# Mutating a minibinder against Cytophagia shikimate kinase

The binder covered a broad surface of shikimate kinase from Cytophagia: a helical patch with exposed proline and phenylalanine, neighbouring loops, and a helix bearing both acidic and basic side chains. All structures and effects on binding described here were predicted by computation rather than measured.

Target sequence: MKNIYLIGMPSSGKSTLGKRLARELMYFFVDTDRMIIREEGRTIPEIFSQSGEVYFREAEARVLRSIRPGGSQVIATGGGMPCFHDNMAYIKATGVSIFLDVSPEAILARMQVHAQEYPADATDRPLYNPYDDELLGTLRQKYDDRIDIYRQADITITGDATVQAVLDRLGDWL

Starting binder, 68 residues in four helices: SKSFFEKILEKYKGDKKFLNFFEKAYIFAMYGGGLTFNQQINSLYKDYSSLLNKKEIRKFMKEFIKRL

Here is the predicted structure of the unmutated complex.
């Protein structure tokens, strides 16, 4: 059976939806960051600190190509993985790709501080977002940088789609 | 010349507290679906306030997010 690749921004729900889909399909669930960690014997921050970003992108490409086509797997990818080393072309050639299109605003909305509803319990440490001025701009920039790659996916799911809605869209591809 | 991101990695090379902070920050950036951003920051602040109080560390986190 074709592999299923989940692509999209960090925190778009790829792992959560991916595990649910794998269970419903009786597929294996795979996380490419975990594959990199296992192959390298190092955490992702260790790879960045010791070997740098260029090496990390090469490791992403290597583990992607180690996945057997037709392995009946749901694969959660790192947010940047489709954007390097012709990885998106490989994903499209070897499986069904699903873009989880969650807007930067929707990602940020979960981060809202509700201080007006809950008075501060600690006088020296109020709940706040230290990146407020720039975080939305950072998320928007990254989304804009990647959207042309992400939209090459076979299926685009907008918003908080249910597992069943995704399964219905997949039926035409499996 | 080295980027700001690379300069911070070099400055804190071998610093175990920084590496542990970076690892926890990576996990929160990748798996934030179960926690709000404020909850993630407050969790990091519990153990790493001495780092998070430094502007260069907060800028480092922003630069790292650009690389995810």
């Amino acid at each position: 059976m074709k592999n299923i690749y989940l692509i999209g921004m960090p925190s778009s729900g790829k792992s959560t939806l991916g595990k649910r889909l794998a269970r419903e399909l009786m597929y294996f669930f795979v996380d490419t960051d975990r594959m990199i960690i296992r192959e390298e014997g190092r955490t992702i921050p260790e790879i960045f600190s010791q070997s740098g970003e260029v090496y990390f992108r090469e490791a992403e490409a290597r583990v992607l190509r180690s996945i057997r086509p037709g392995g009946s797997q749901v694969i959660a990818t790192g947010g940047g993985m489709p954007c390097f080393h012709d990885n998106m072309a490989y994903i499209k050639a070897t499986g069904v790709s699903i873009f989880l299109d969650v807007s930067p605003e929707a990602i940020l909305a979960r981060m809202q501080v509700h201080a007006q509803e809950y008075p501060a319990d600690a006088t020296d440490r109020p709940l706040y977002n230290p990146y407020d001025d720039e975080l939305l701009g950072t998320l928007r920039q990254k989304y804009d940088d990647r959207i042309d790659i992400y939209r090459q996916a076979d299926i685009t799911i907008t918003g908080d789609a249910t597992v069943q809605a995704v399964l219905d869209r997949l039926g035409d591809w499996l | 010349s080295k980027s700001f991101f690379e300069k911070i990695l070099e400055k804190y090379k071998g610093d175990k507290k920084f590496l542990n902070f970076f690892e926890k920050a990576y996990i929160f950036a990748m798996y934030g679906g179960g926690l709000t951003f404020n909850q993630q920051i407050n969790s990091l602040y519990k153990d790493y306030s001495s780092l998070l109080n430094k502007k260069e560390i907060r800028k480092f986190m922003k630069e790292f997010i650009k690389r995810l």

Initially, binder helices 1 and 2 lay against target P45 and F48, helix 3 met target M111 and L135, and helix 4 formed salt bridges with target E53 and E134. Each mutant was compared with the parent sequence, meaning the best design up to that point.

## I41R

I41R, in helix 3, left predicted affinity about unchanged and was not kept. The isoleucine had no steady partner, and the arginine only grazed target H114. The binder shifted and made new contacts elsewhere, with no net benefit.

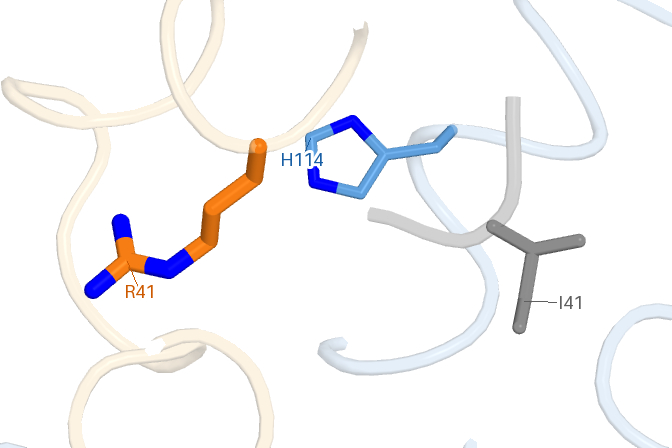
I41R near target H114, with the old binder laid onto the new pose, the old side chain in gray, the new one in orange and the target residue in blue. Dashes in these pictures mark polar contacts in a single prediction; the text counts only contacts that most of the models share.

## F37L

F37L, in helix 3, was predicted to strengthen binding greatly, and this mutant became the parent sequence. The phenylalanine had rested on target M111 and L135, whereas the leucine lay against target E134 and hydrogen-bonded through its backbone to D132.

The binder moved, bringing its K13, F22 and M30 against target Q50, S49 and P10, respectively, while losing hydrogen bonds to target D31, D33 and G80. The smaller side chain may have allowed a better overall fit.

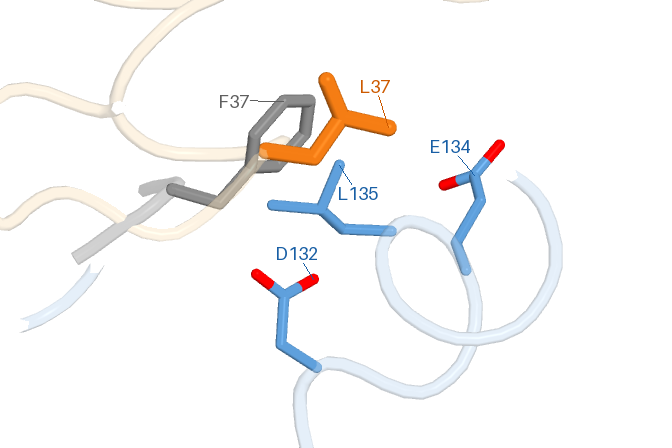
F37L with target D132, E134 and L135, the old binder laid onto the new pose.

## E23K

The helix 2 mutation E23K ranked worse. The glutamate had touched target T43 and P45 and hydrogen-bonded to T43, despite the like charge of target E46 nearby. Lysine formed a salt bridge with E46 but let go of T43, and binder L9, K13 and L19 lost packing contacts. Pairing the charges apparently did not repay those losses.

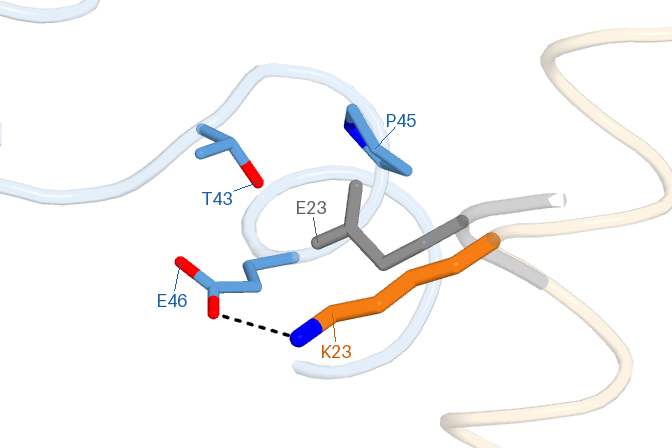
E23K beside target T43, P45 and E46.

## F5R

Predicted affinity fell sharply with F5R, in helix 1. The phenylalanine had leaned on target F48, and the mutant could not be placed reliably on the target. A charged side chain was probably a poor substitute at this hydrophobic contact.

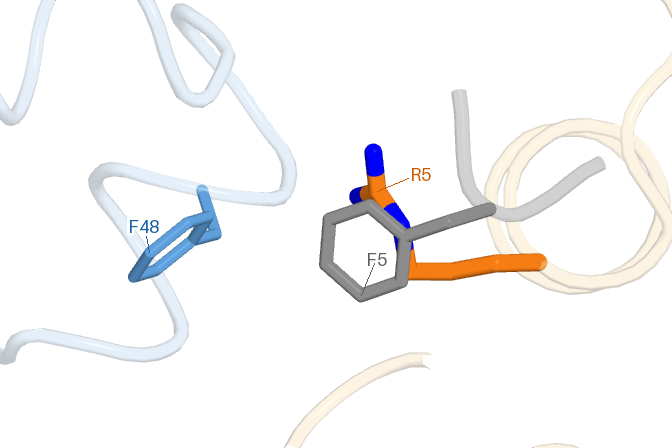
F5R near target F48.

## G32L

G32L, in the loop after helix 2, was predicted to destabilize the complex severely. The glycine had only brushed target M111. Leucine reached target L139, but binder K13 and F22 lost their contacts with target Q50 and S49, and the hydrogen bond to target T43 disappeared. Bulk in this loop may have disturbed how the helices sat.

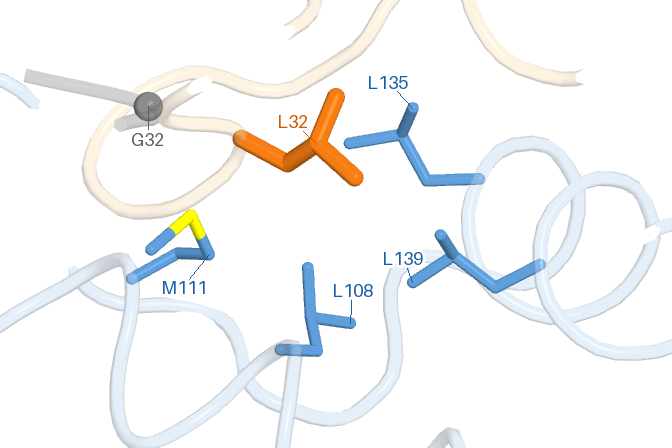
G32L among target L108, M111, L135 and L139.

## G34S

In the same loop, G34S ranked far worse. A backbone-to-backbone hydrogen bond with target M111 gave way to glancing contacts with target Q112, A115 and L127. Glycine can adopt backbone angles unfavorable for other residues, which this bond may have required.

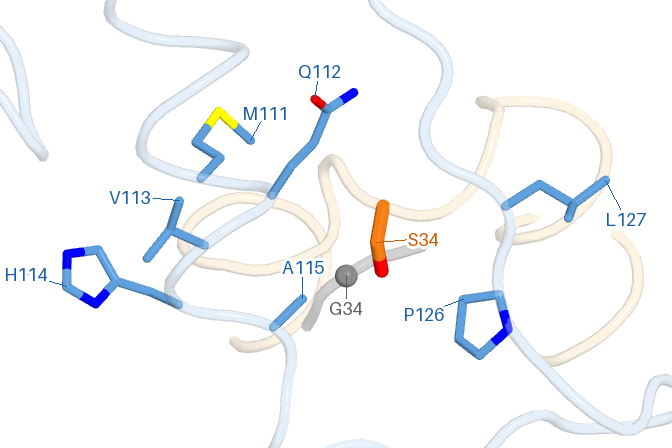
G34S with target M111 through A115, P126 and L127.

## Y26M

Y26M, in helix 2, was expected to hurt binding badly. The tyrosine had covered target I44 and P45, while methionine met P45 and F48. In the shifted pose, helix 1 touched target E53, and binder L9, K13 and L19 lost contacts. The broad, rigid ring probably helped hold helix 2 in place.

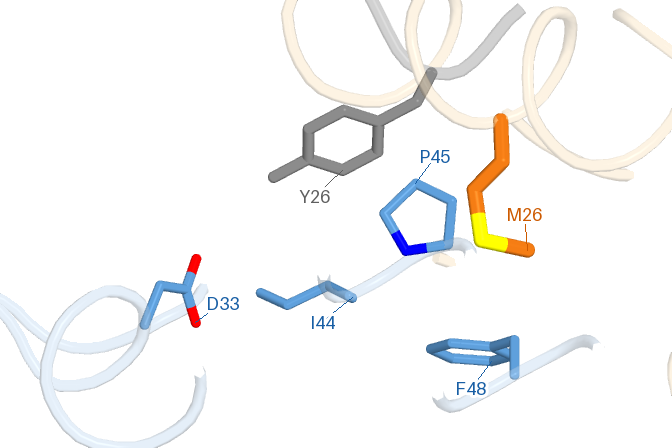
Y26M with target D33, I44, P45 and F48.

## F22D

F22D, also in helix 2, was predicted to weaken binding greatly. The phenylalanine had spanned target P45, F48 and S49, and with aspartate no dependable binding arrangement emerged. Burying a small, charged group on this largely nonpolar patch was likely costly.

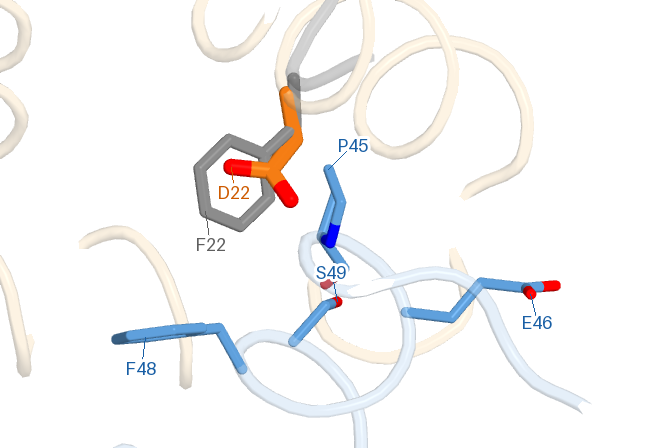
F22D laid onto the earlier design's pose, beside target P45, E46, F48 and S49.

## L9M

With L9M, in helix 1, predicted affinity fell. Methionine kept the leucine's contact with target F48 and added S49, but binder F5 came off F48, and binder K13 and L19 also lost contacts. The longer side chain may have displaced its neighbours.

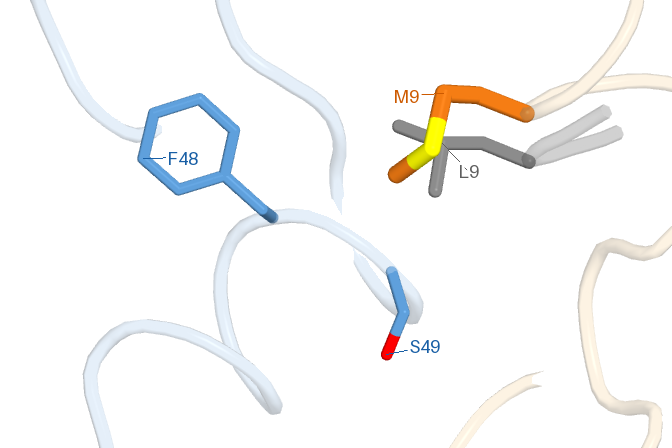
L9M against target F48 and S49.

## T36K

T36K, in the loop before helix 3, ranked far worse. The threonine had sat against target D132, but lysine found no steady partner, even though its charge complemented that aspartate. The binder shifted and lost packing against target Q50, S49 and P10, suggesting that the compact threonine supported the parent's pose.

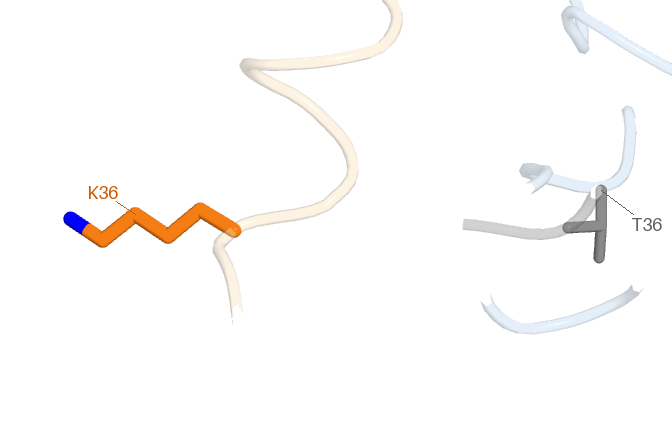
T36K with the old binder laid onto the new pose and no target residue close enough to be drawn.

## Y31F

Predicted affinity rose with Y31F, at the end of helix 2, making F37L/Y31F the parent sequence. The tyrosine had scarcely reached target M111, whereas phenylalanine settled against target Q116. The tyrosine's original hydrogen bond to target D31 had already vanished with F37L, so removing the hydroxyl may have spared a polar group from sitting unpaired.

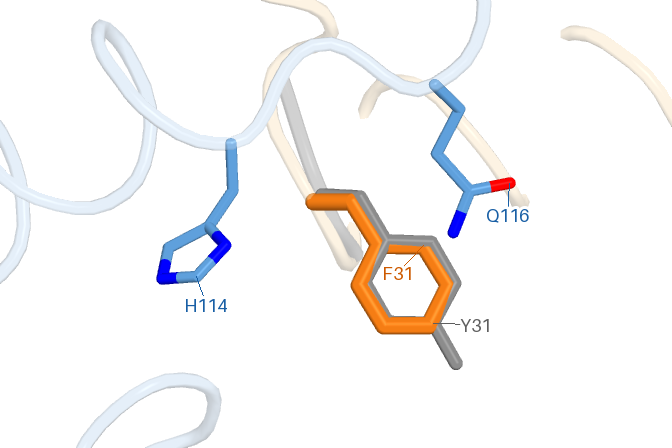
Y31F near target H114 and Q116.

## G33I

The loop mutation G33I was expected to hurt binding severely. The glycine had skimmed target M111 and H114 through Q116. Isoleucine gained a backbone hydrogen bond with M111 and touched target Y118, but binder L9, L19 and E23 lost interactions with target F48, P45 and T43. The local gains seemed to come at the expense of the helical patch.

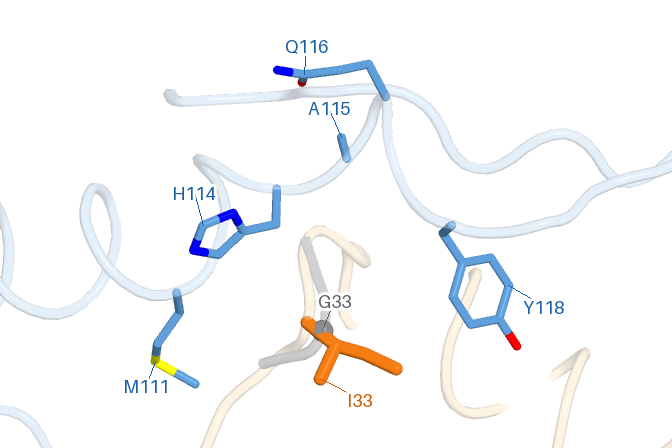
G33I among target M111, H114, A115, Q116 and Y118.

## G34S, revisited

On the new parent sequence, G34S was predicted to weaken binding greatly. Serine rested on target H114, but the glycine's backbone bond to target M111 was again lost, and binder M30 parted from target P10 and S11. This reinforced the inference that the loop's shape depended on glycine.

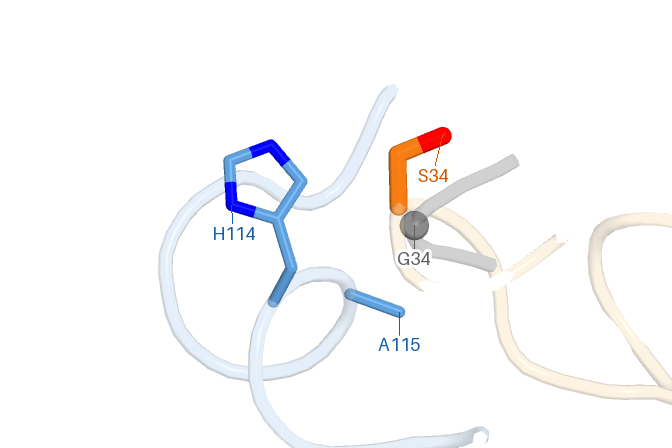
G34S with target H114 and A115, the old binder laid onto the new pose.

## G32F

G32F brought a steep fall in predicted affinity. Where the loop glycine had hardly met the target, phenylalanine nestled against target M111, L135 and L139. However, binder G34 lost its backbone bond to M111, and binder F22 and M30 lost contacts. As with leucine here, added hydrophobic bulk apparently cost more elsewhere than it gained.

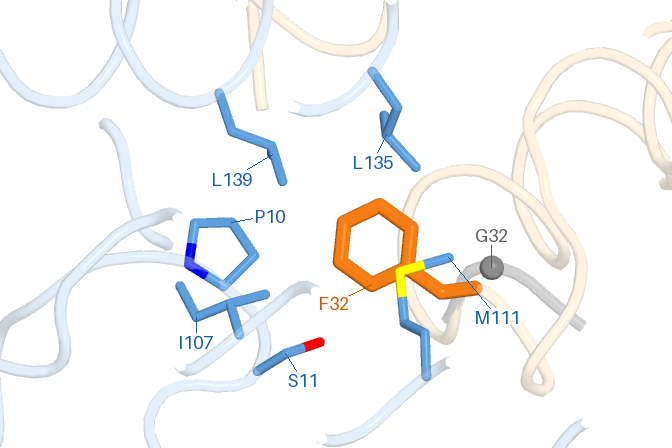
G32F with target P10, S11, I107, M111, L135 and L139.

## L9T

L9T, in helix 1, was predicted to destabilize the complex. Threonine touched target S49 instead of F48, while binder L19 and E23 lost their hold on target P45 and T43, respectively. Together with L9M, this suggested that leucine's shape mattered as well as its hydrophobicity.

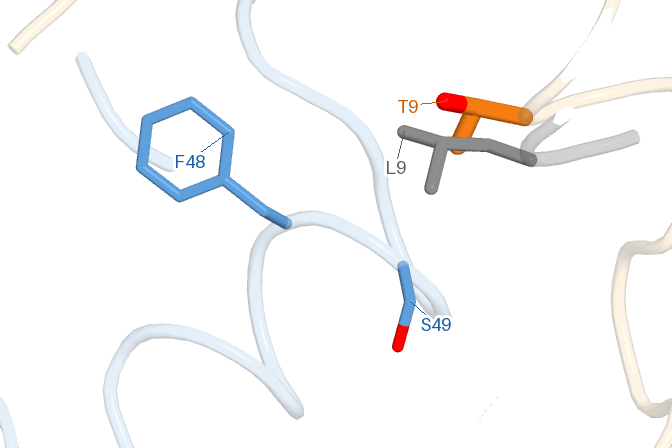
L9T beside target F48 and S49.

## E23K, revisited

Repeated on the F37L/Y31F parent sequence, E23K ranked worse. This helix 2 position again traded its hydrogen bond with target T43 for a salt bridge with target E46, and binder L9, K13 and L19 lost the same contacts as before.

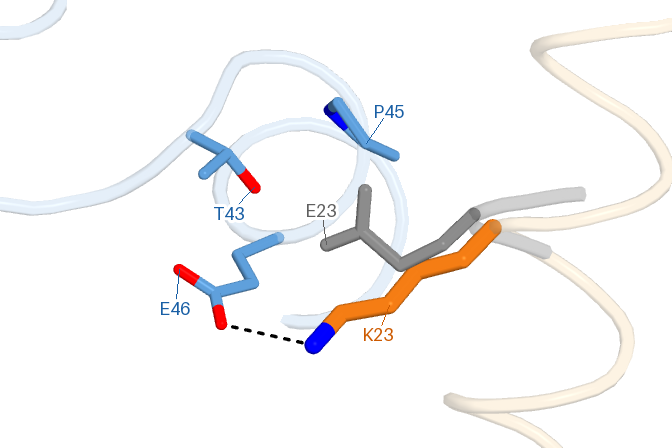
E23K with target T43, P45 and E46.

## The final design and what the target wants

The best design was F37L/Y31F, which ranked far better than the start and had a confidently predicted interface.

Final sequence: SKSFFEKILEKYKGDKKFLNFFEKAYIFAMFGGGLTLNQQINSLYKDYSSLLNKKEIRKFMKEFIKRL

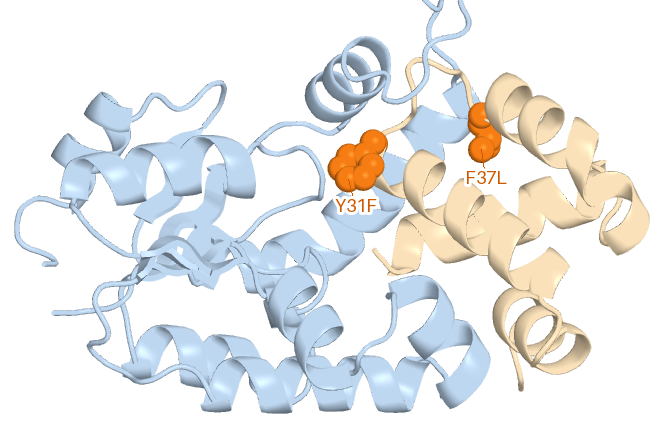
The whole final complex, with the target in pale blue, the binder in pale orange and the side chains changed by F37L/Y31F as orange spheres.

The predictions favored a hydrophobic face over target I44, P45 and F48, built from aromatic side chains at binder positions 5, 22 and 26 and leucine at 9. At its edge, they preferred glutamate at 23, hydrogen-bonded to target T43. Leucine outranked phenylalanine at binder position 37, and in that setting phenylalanine outranked tyrosine at 31. The loop between them fared best with glycines at 32 to 34, a backbone bond to target M111, and threonine at 36. Binder R58 and K62 paired with target E134, and binder R67 with target E53, although no mutation tested these salt bridges.

The predictions disfavored charges on the hydrophobic face, side chains in place of the loop glycines, and mutations that gained a local contact while loosening the binder's hold on the helical patch.